User: The target is a DUF1488 domain-containing protein from Achromobacter: MGAWPQRHIDGFEVECQVIRLDTGMLAIEVAVCRRVAGEFERRWSLPRFVTFEDPGTARRHAELVLSGIVSVDEATGEPRYGIL

The starting nanobody, numbered sequentially along its chain, is: QVQLVETGGGLVQPGGSLRLSCAASGFTVSDSFMGWARQVPGKGLEWVSYIFPYGFTFYQSSVKGRFTISRDNAKSTVYLQMNSLKPEDTAVYYCARAPASSYDYSGGDGPPYWGQGTQVTVSS

Expert: All structures and effects described here come from computation, not from experiment.

User: The first step is F33Y, in the binder's CDR1. What happens?

Expert: The starting design has no reliable pose, so F33 has no contacts to assign. The mutation is computed to be favorable and gives the new parent sequence. Y33 rests against target loop residue P47. Aromatic rings pair well with proline, though this does not explain the hydroxyl's benefit.

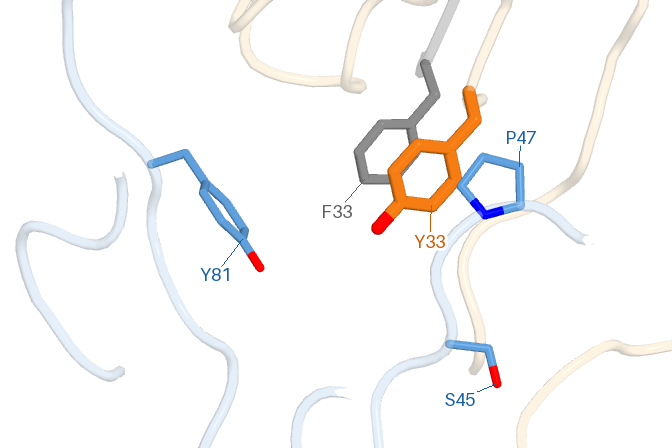
F33Y, with the old side chain gray, the new one orange, and target S45, P47 and Y81 blue. These views use one predicted model apiece and draw its polar contacts as dashes; the text goes by what most predictions agree on, which may be fewer bonds.

User: What about Y33L/S101T?

Expert: Y33 lies against target P47, while S101 in CDR3 grazes target W44 and S45. This pair is less likely to bind, by the model, and is dropped. No dependable pose emerges. Losing the aromatic ring may matter, but the two effects cannot be separated.

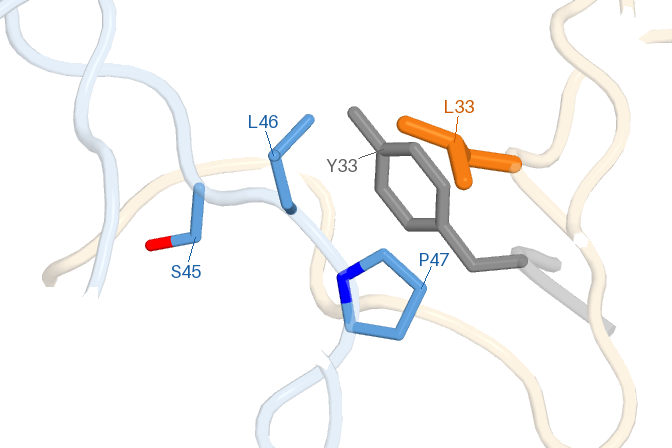
Y33L beside target S45, L46 and P47.

User: And G108R, in CDR3?

Expert: The G108 backbone hydrogen-bonds to target S45. The computed effect is neutral, so the parent sequence stays. Arginine finds no lasting partner, but binder S102 now meets target W44, and binder Y103 forms a backbone-to-backbone hydrogen bond with target R43, perhaps compensating.

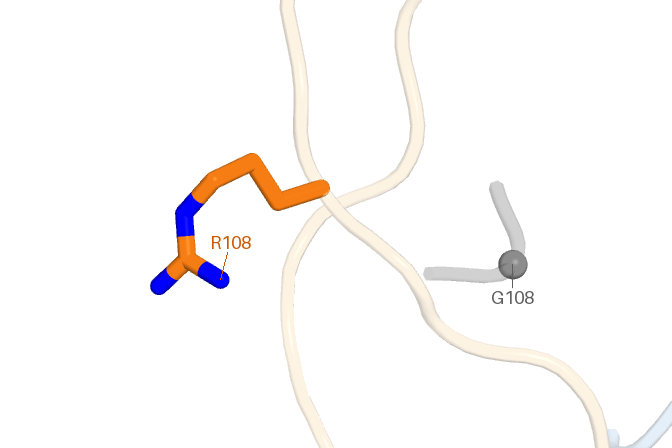
G108R, with the old binder laid onto the new pose.

User: How does A98F/Y105Q fare?

Expert: In CDR3, A98 sits against target P47 and F49, and Y105 brushes target R43. The pair is computed to be strongly unfavorable and is discarded. The binder cannot be placed reliably, possibly because phenylalanine crowds a spot that fits alanine.

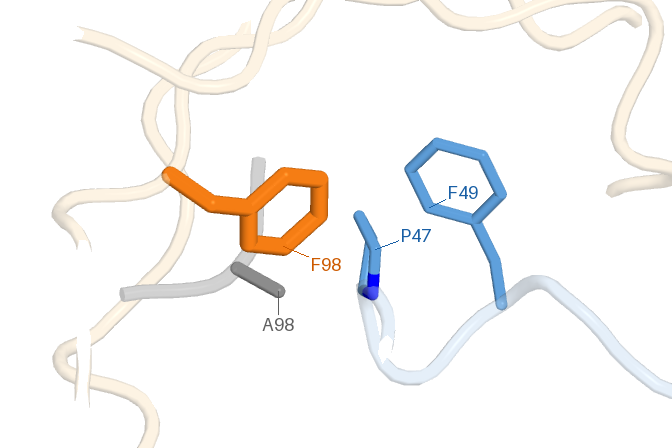
A98F near target P47 and F49.

User: What does Y105R do alone?

Expert: Y105 has only that glancing contact with target R43. By the model, binding is about equally likely, and tyrosine stays. Arginine makes no persistent contact, suggesting this position contributes little.

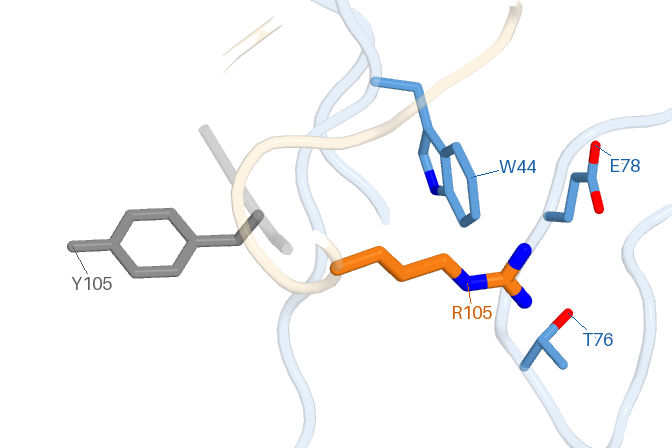
Y105R with target W44, T76 and E78, the old binder laid onto the new pose.

User: What about Y50E/Y105T?

Expert: Y50 in CDR2 contacts target P47, F49 and V50, and both packs against and hydrogen-bonds to target helix residue H61. Y105 skims target R43. The variant is far less likely to bind, by the model, and is set aside. It has no trustworthy pose. Since position 105 tolerates arginine, the likelier cause is placing charged glutamate on a largely nonpolar patch.

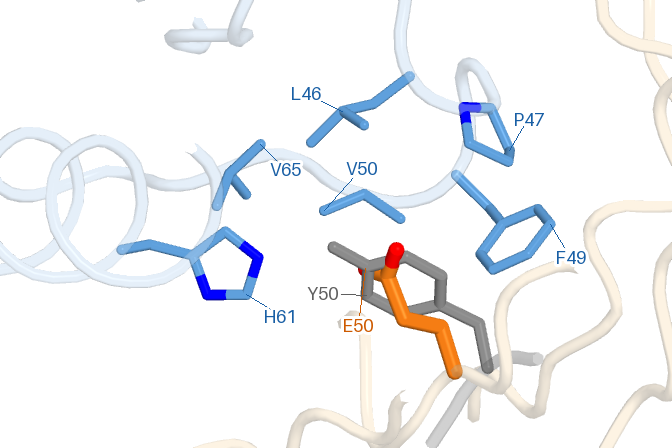
Y50E among target L46, P47, F49, V50, H61 and V65.

User: And F52L/F58S, both in CDR2?

Expert: Binder F52 leans on target Y81, and F58 on target helix residues H61, L64 and V65. The prediction is essentially unchanged, as is the parent sequence. L52 still meets Y81, while S58 only grazes H61 and L64. Binder Y50 loses target P47 and F49, but binder W47 gains F49, and binder F56 trades target G82 for L64 and V65. These neighbors may make up for the lost packing.

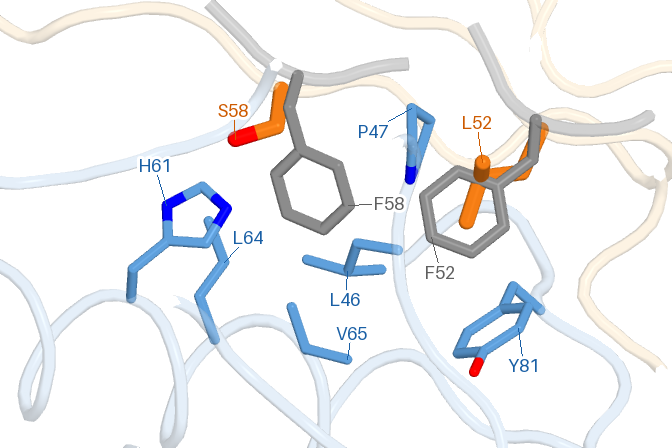
F52L/F58S with target L46, P47, H61, L64, V65 and Y81.

User: What happens with Y54E/P112N?

Expert: Y54 in CDR2 hardly reaches target R80, and P112 in CDR3 rests on target F49. This step is computed to be favorable, and both mutations join the parent sequence. E54 packs against target Y81, N112 keeps F49, and binder F52 gains target L46. Glutamate may suit the positive charge of nearby R80, but this step isolates neither mutation.

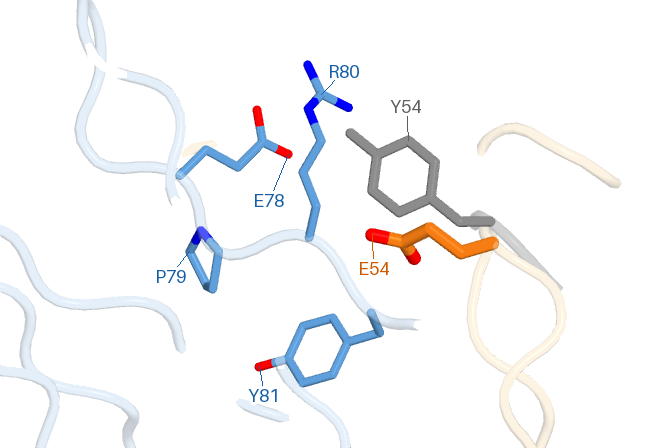
Y54E beside target E78, P79, R80 and Y81.

User: How about F58L?

Expert: F58 covers target H61, L64 and V65. With leucine, the binder is much more likely to bind, by the model, so the mutation is carried forward. L58 touches the same residues, so the contacts alone do not explain the gain. A smaller, branched hydrophobic side chain may fit the helix surface better.

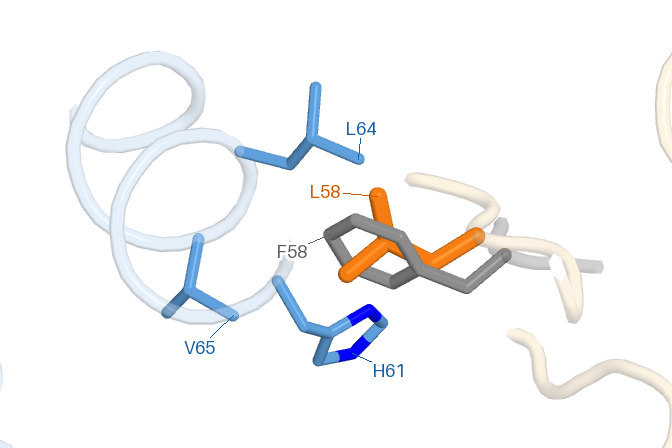
F58L against target H61, L64 and V65.

User: What does E54I do?

Expert: In the current parent sequence, E54 packs against target Y81 and hydrogen-bonds to its backbone. Isoleucine is computed to be highly unfavorable, so glutamate stays. I54 only brushes target R80 and Y81, binder L58 loses target V65, and binder S101 loses a hydrogen bond to the target S45 backbone. The probable cause is that isoleucine's side chain cannot accept a hydrogen bond.

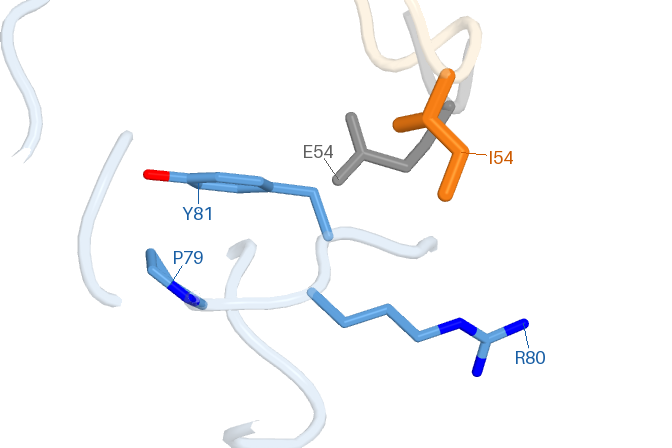
E54I near target P79, R80 and Y81.

User: And F52M?

Expert: Binder F52 contacts target L46 and Y81. The model makes this variant less likely to bind, and it is not kept. M52 retains only Y81, and binder Y50 loses target P47. A flexible chain may fill this space less well than a flat ring.

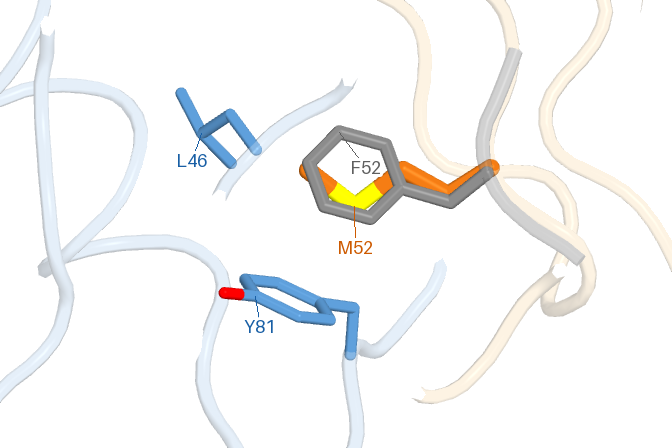
F52M with target L46 and Y81.

User: What about F52V?

Expert: This replaces the same ring against target L46 and Y81. It is computed to be very unfavorable, and phenylalanine remains. V52 touches only Y81. Binder F56 gains target L84, but binder Y50 loses target P47 and binder E54 loses its hydrogen bond to Y81. Valine is probably too short to support the surrounding contacts.

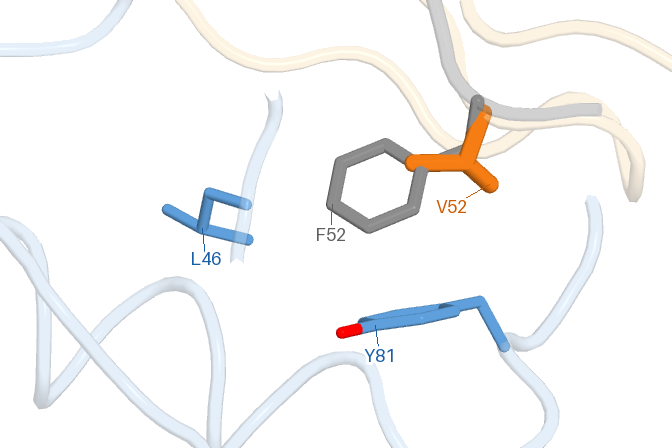
F52V with target L46 and Y81.

User: How does S106Y/D109Q, in CDR3, fare?

Expert: S106 has no stable partner, and D109 lightly touches target R48. Binding is far less likely, by the model, so neither mutation is kept. Y106 grazes target E29, Q109 still grazes R48, and binder D104 gains a backbone-to-backbone hydrogen bond with target R43. These contacts do not explain the drop, though removing a negative charge near R48 might contribute.

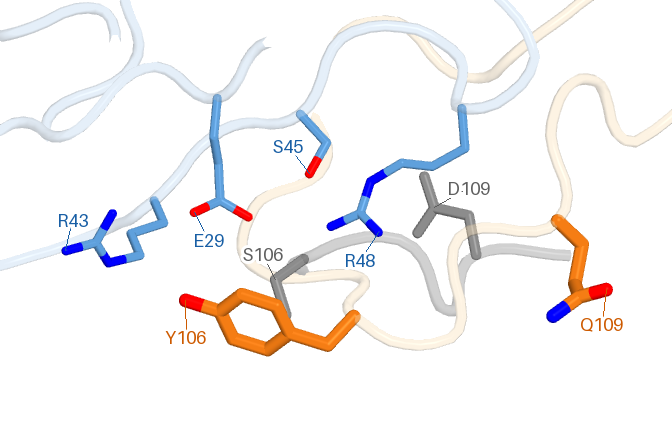
S106Y/D109Q with target E29, R43, S45 and R48.

User: And S106G alone?

Expert: Again, S106 has no consistent contact. The mutation is computed to be neutral, leaving the parent sequence in place. Glycine also finds no partner, and binder S101 loses its hydrogen bond to target S45, apparently at little cost.

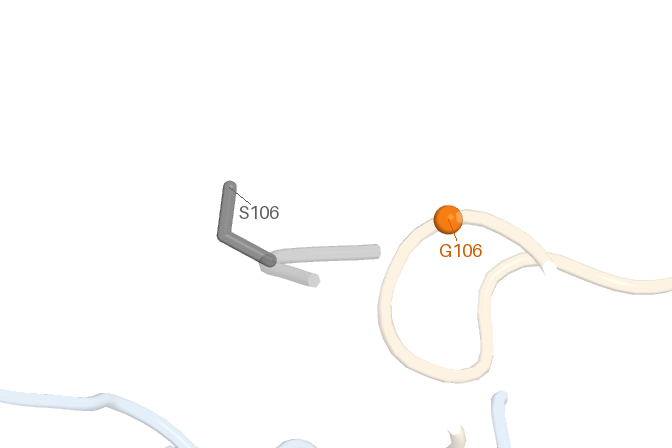
S106G, with the old binder laid onto the new pose.

User: What happens with F52W?

Expert: Binder F52 lies against target L46 and Y81. Tryptophan is computed to be strongly unfavorable and is rejected. It keeps both contacts, and binder F56 gains target L84, so no lost contact accounts for the result. The larger ring may fit awkwardly.

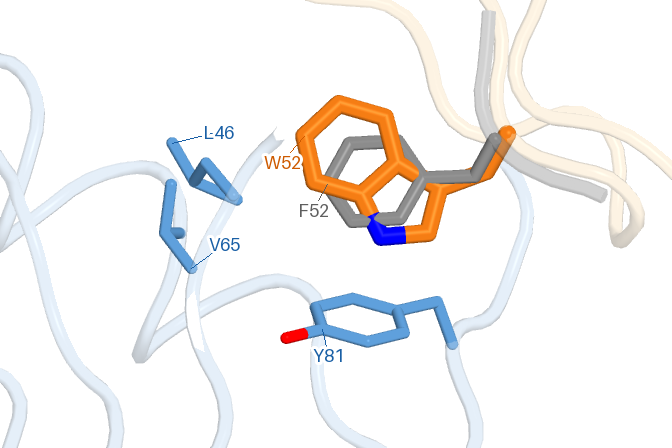
F52W with target L46, V65 and Y81.

User: How about E54M?

Expert: E54 engages target Y81 through packing and a hydrogen bond to its backbone. By the model, the variant is less likely to bind, so glutamate remains. M54 merely skims target R80, Y81 and I83, while binder F56 gains target L84. As with isoleucine, a nonpolar side chain seems a poor substitute for the carboxylate.

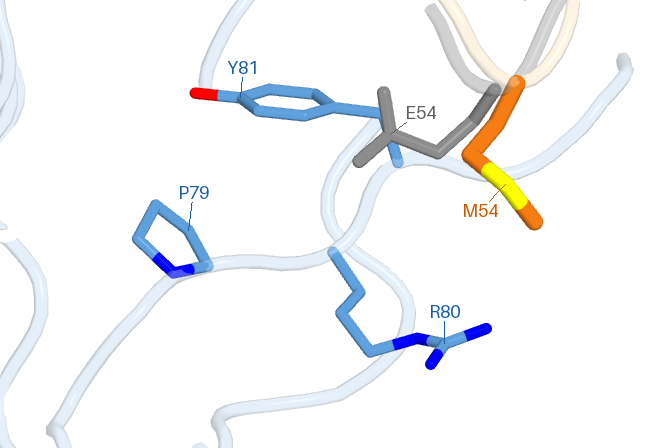
E54M near target P79, R80 and Y81.

User: What does Y33L/Y105H do?

Expert: Y33 rests on target P47, and Y105 brushes target R43. The pair is computed to be highly unfavorable and is dropped. L33 still meets P47, and H105 packs against and hydrogen-bonds to target E29. However, binder Y50 loses target P47 and F49, and binder S101 loses its bond to target S45. Both Y33L variants fare worse, which points to leucine, although neither isolates it.

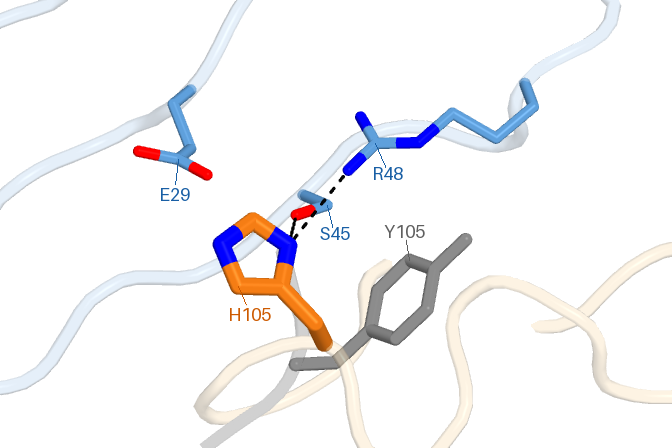
Y105H with target E29, S45 and R48.

User: And S101N?

Expert: S101 hydrogen-bonds to the target S45 backbone. The variant is about as likely to bind, by the model, and serine stays. N101 only grazes target W44 and E78, again suggesting that the bond is dispensable.

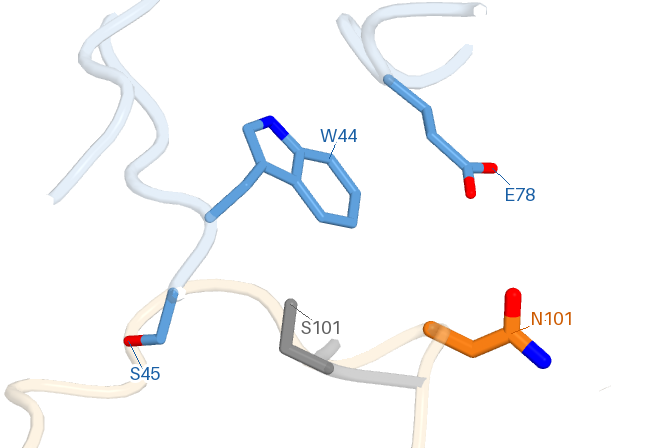
S101N near target W44, S45 and E78.

User: Which design comes out best, and what does this target want from a binder?

Expert: The best carries F33Y/Y54E/F58L/P112N. It has a confidently predicted interface and is far more likely to bind than the start, by the model. Its sequence is: QVQLVETGGGLVQPGGSLRLSCAASGFTVSDSYMGWARQVPGKGLEWVSYIFPEGFTLYQSSVKGRFTISRDNAKSTVYLQMNSLKPEDTAVYYCARAPASSYDYSGGDGPNYWGQGTQVTVSS

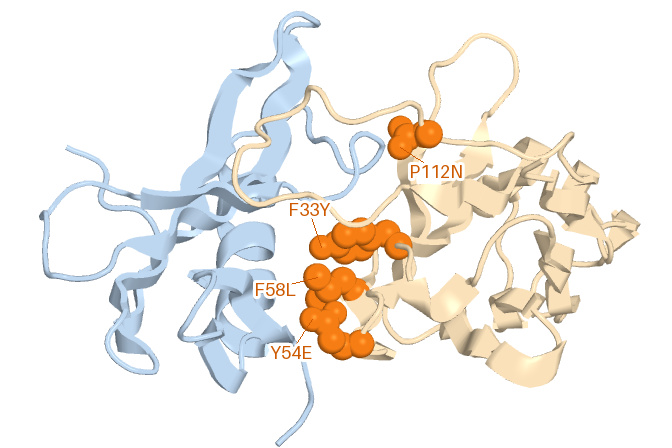
The whole complex, with the target pale blue, the binder pale orange and side chains that differ from the start as orange spheres.

The predictions favor aromatic packing around the target loop bearing P47 and F49. Binder Y33, W47, Y50 and W114 cover this loop, alongside the small A96 and A98. Binder Y50 also hydrogen-bonds to target H61, and binder W47 to the backbone of target T51.

Against target helix residues H61, L64 and V65, they favor leucine at binder position 58. Around target Y81, where binder F56 also packs, they favor phenylalanine at 52 and a hydrogen-bonding glutamate at 54.

They argue against methionine, valine or tryptophan at 52, although leucine is tolerated together with F58S in an earlier parent sequence, and against isoleucine or methionine at 54. Paired mutations also suggest avoiding leucine at 33, negative charge at 50 and bulk at 98. Binder positions 101, 105, 106 and 108 each accept a single substitution without predicted gain, but CDR3 has limits, and the S106Y/D109Q combination is one to avoid.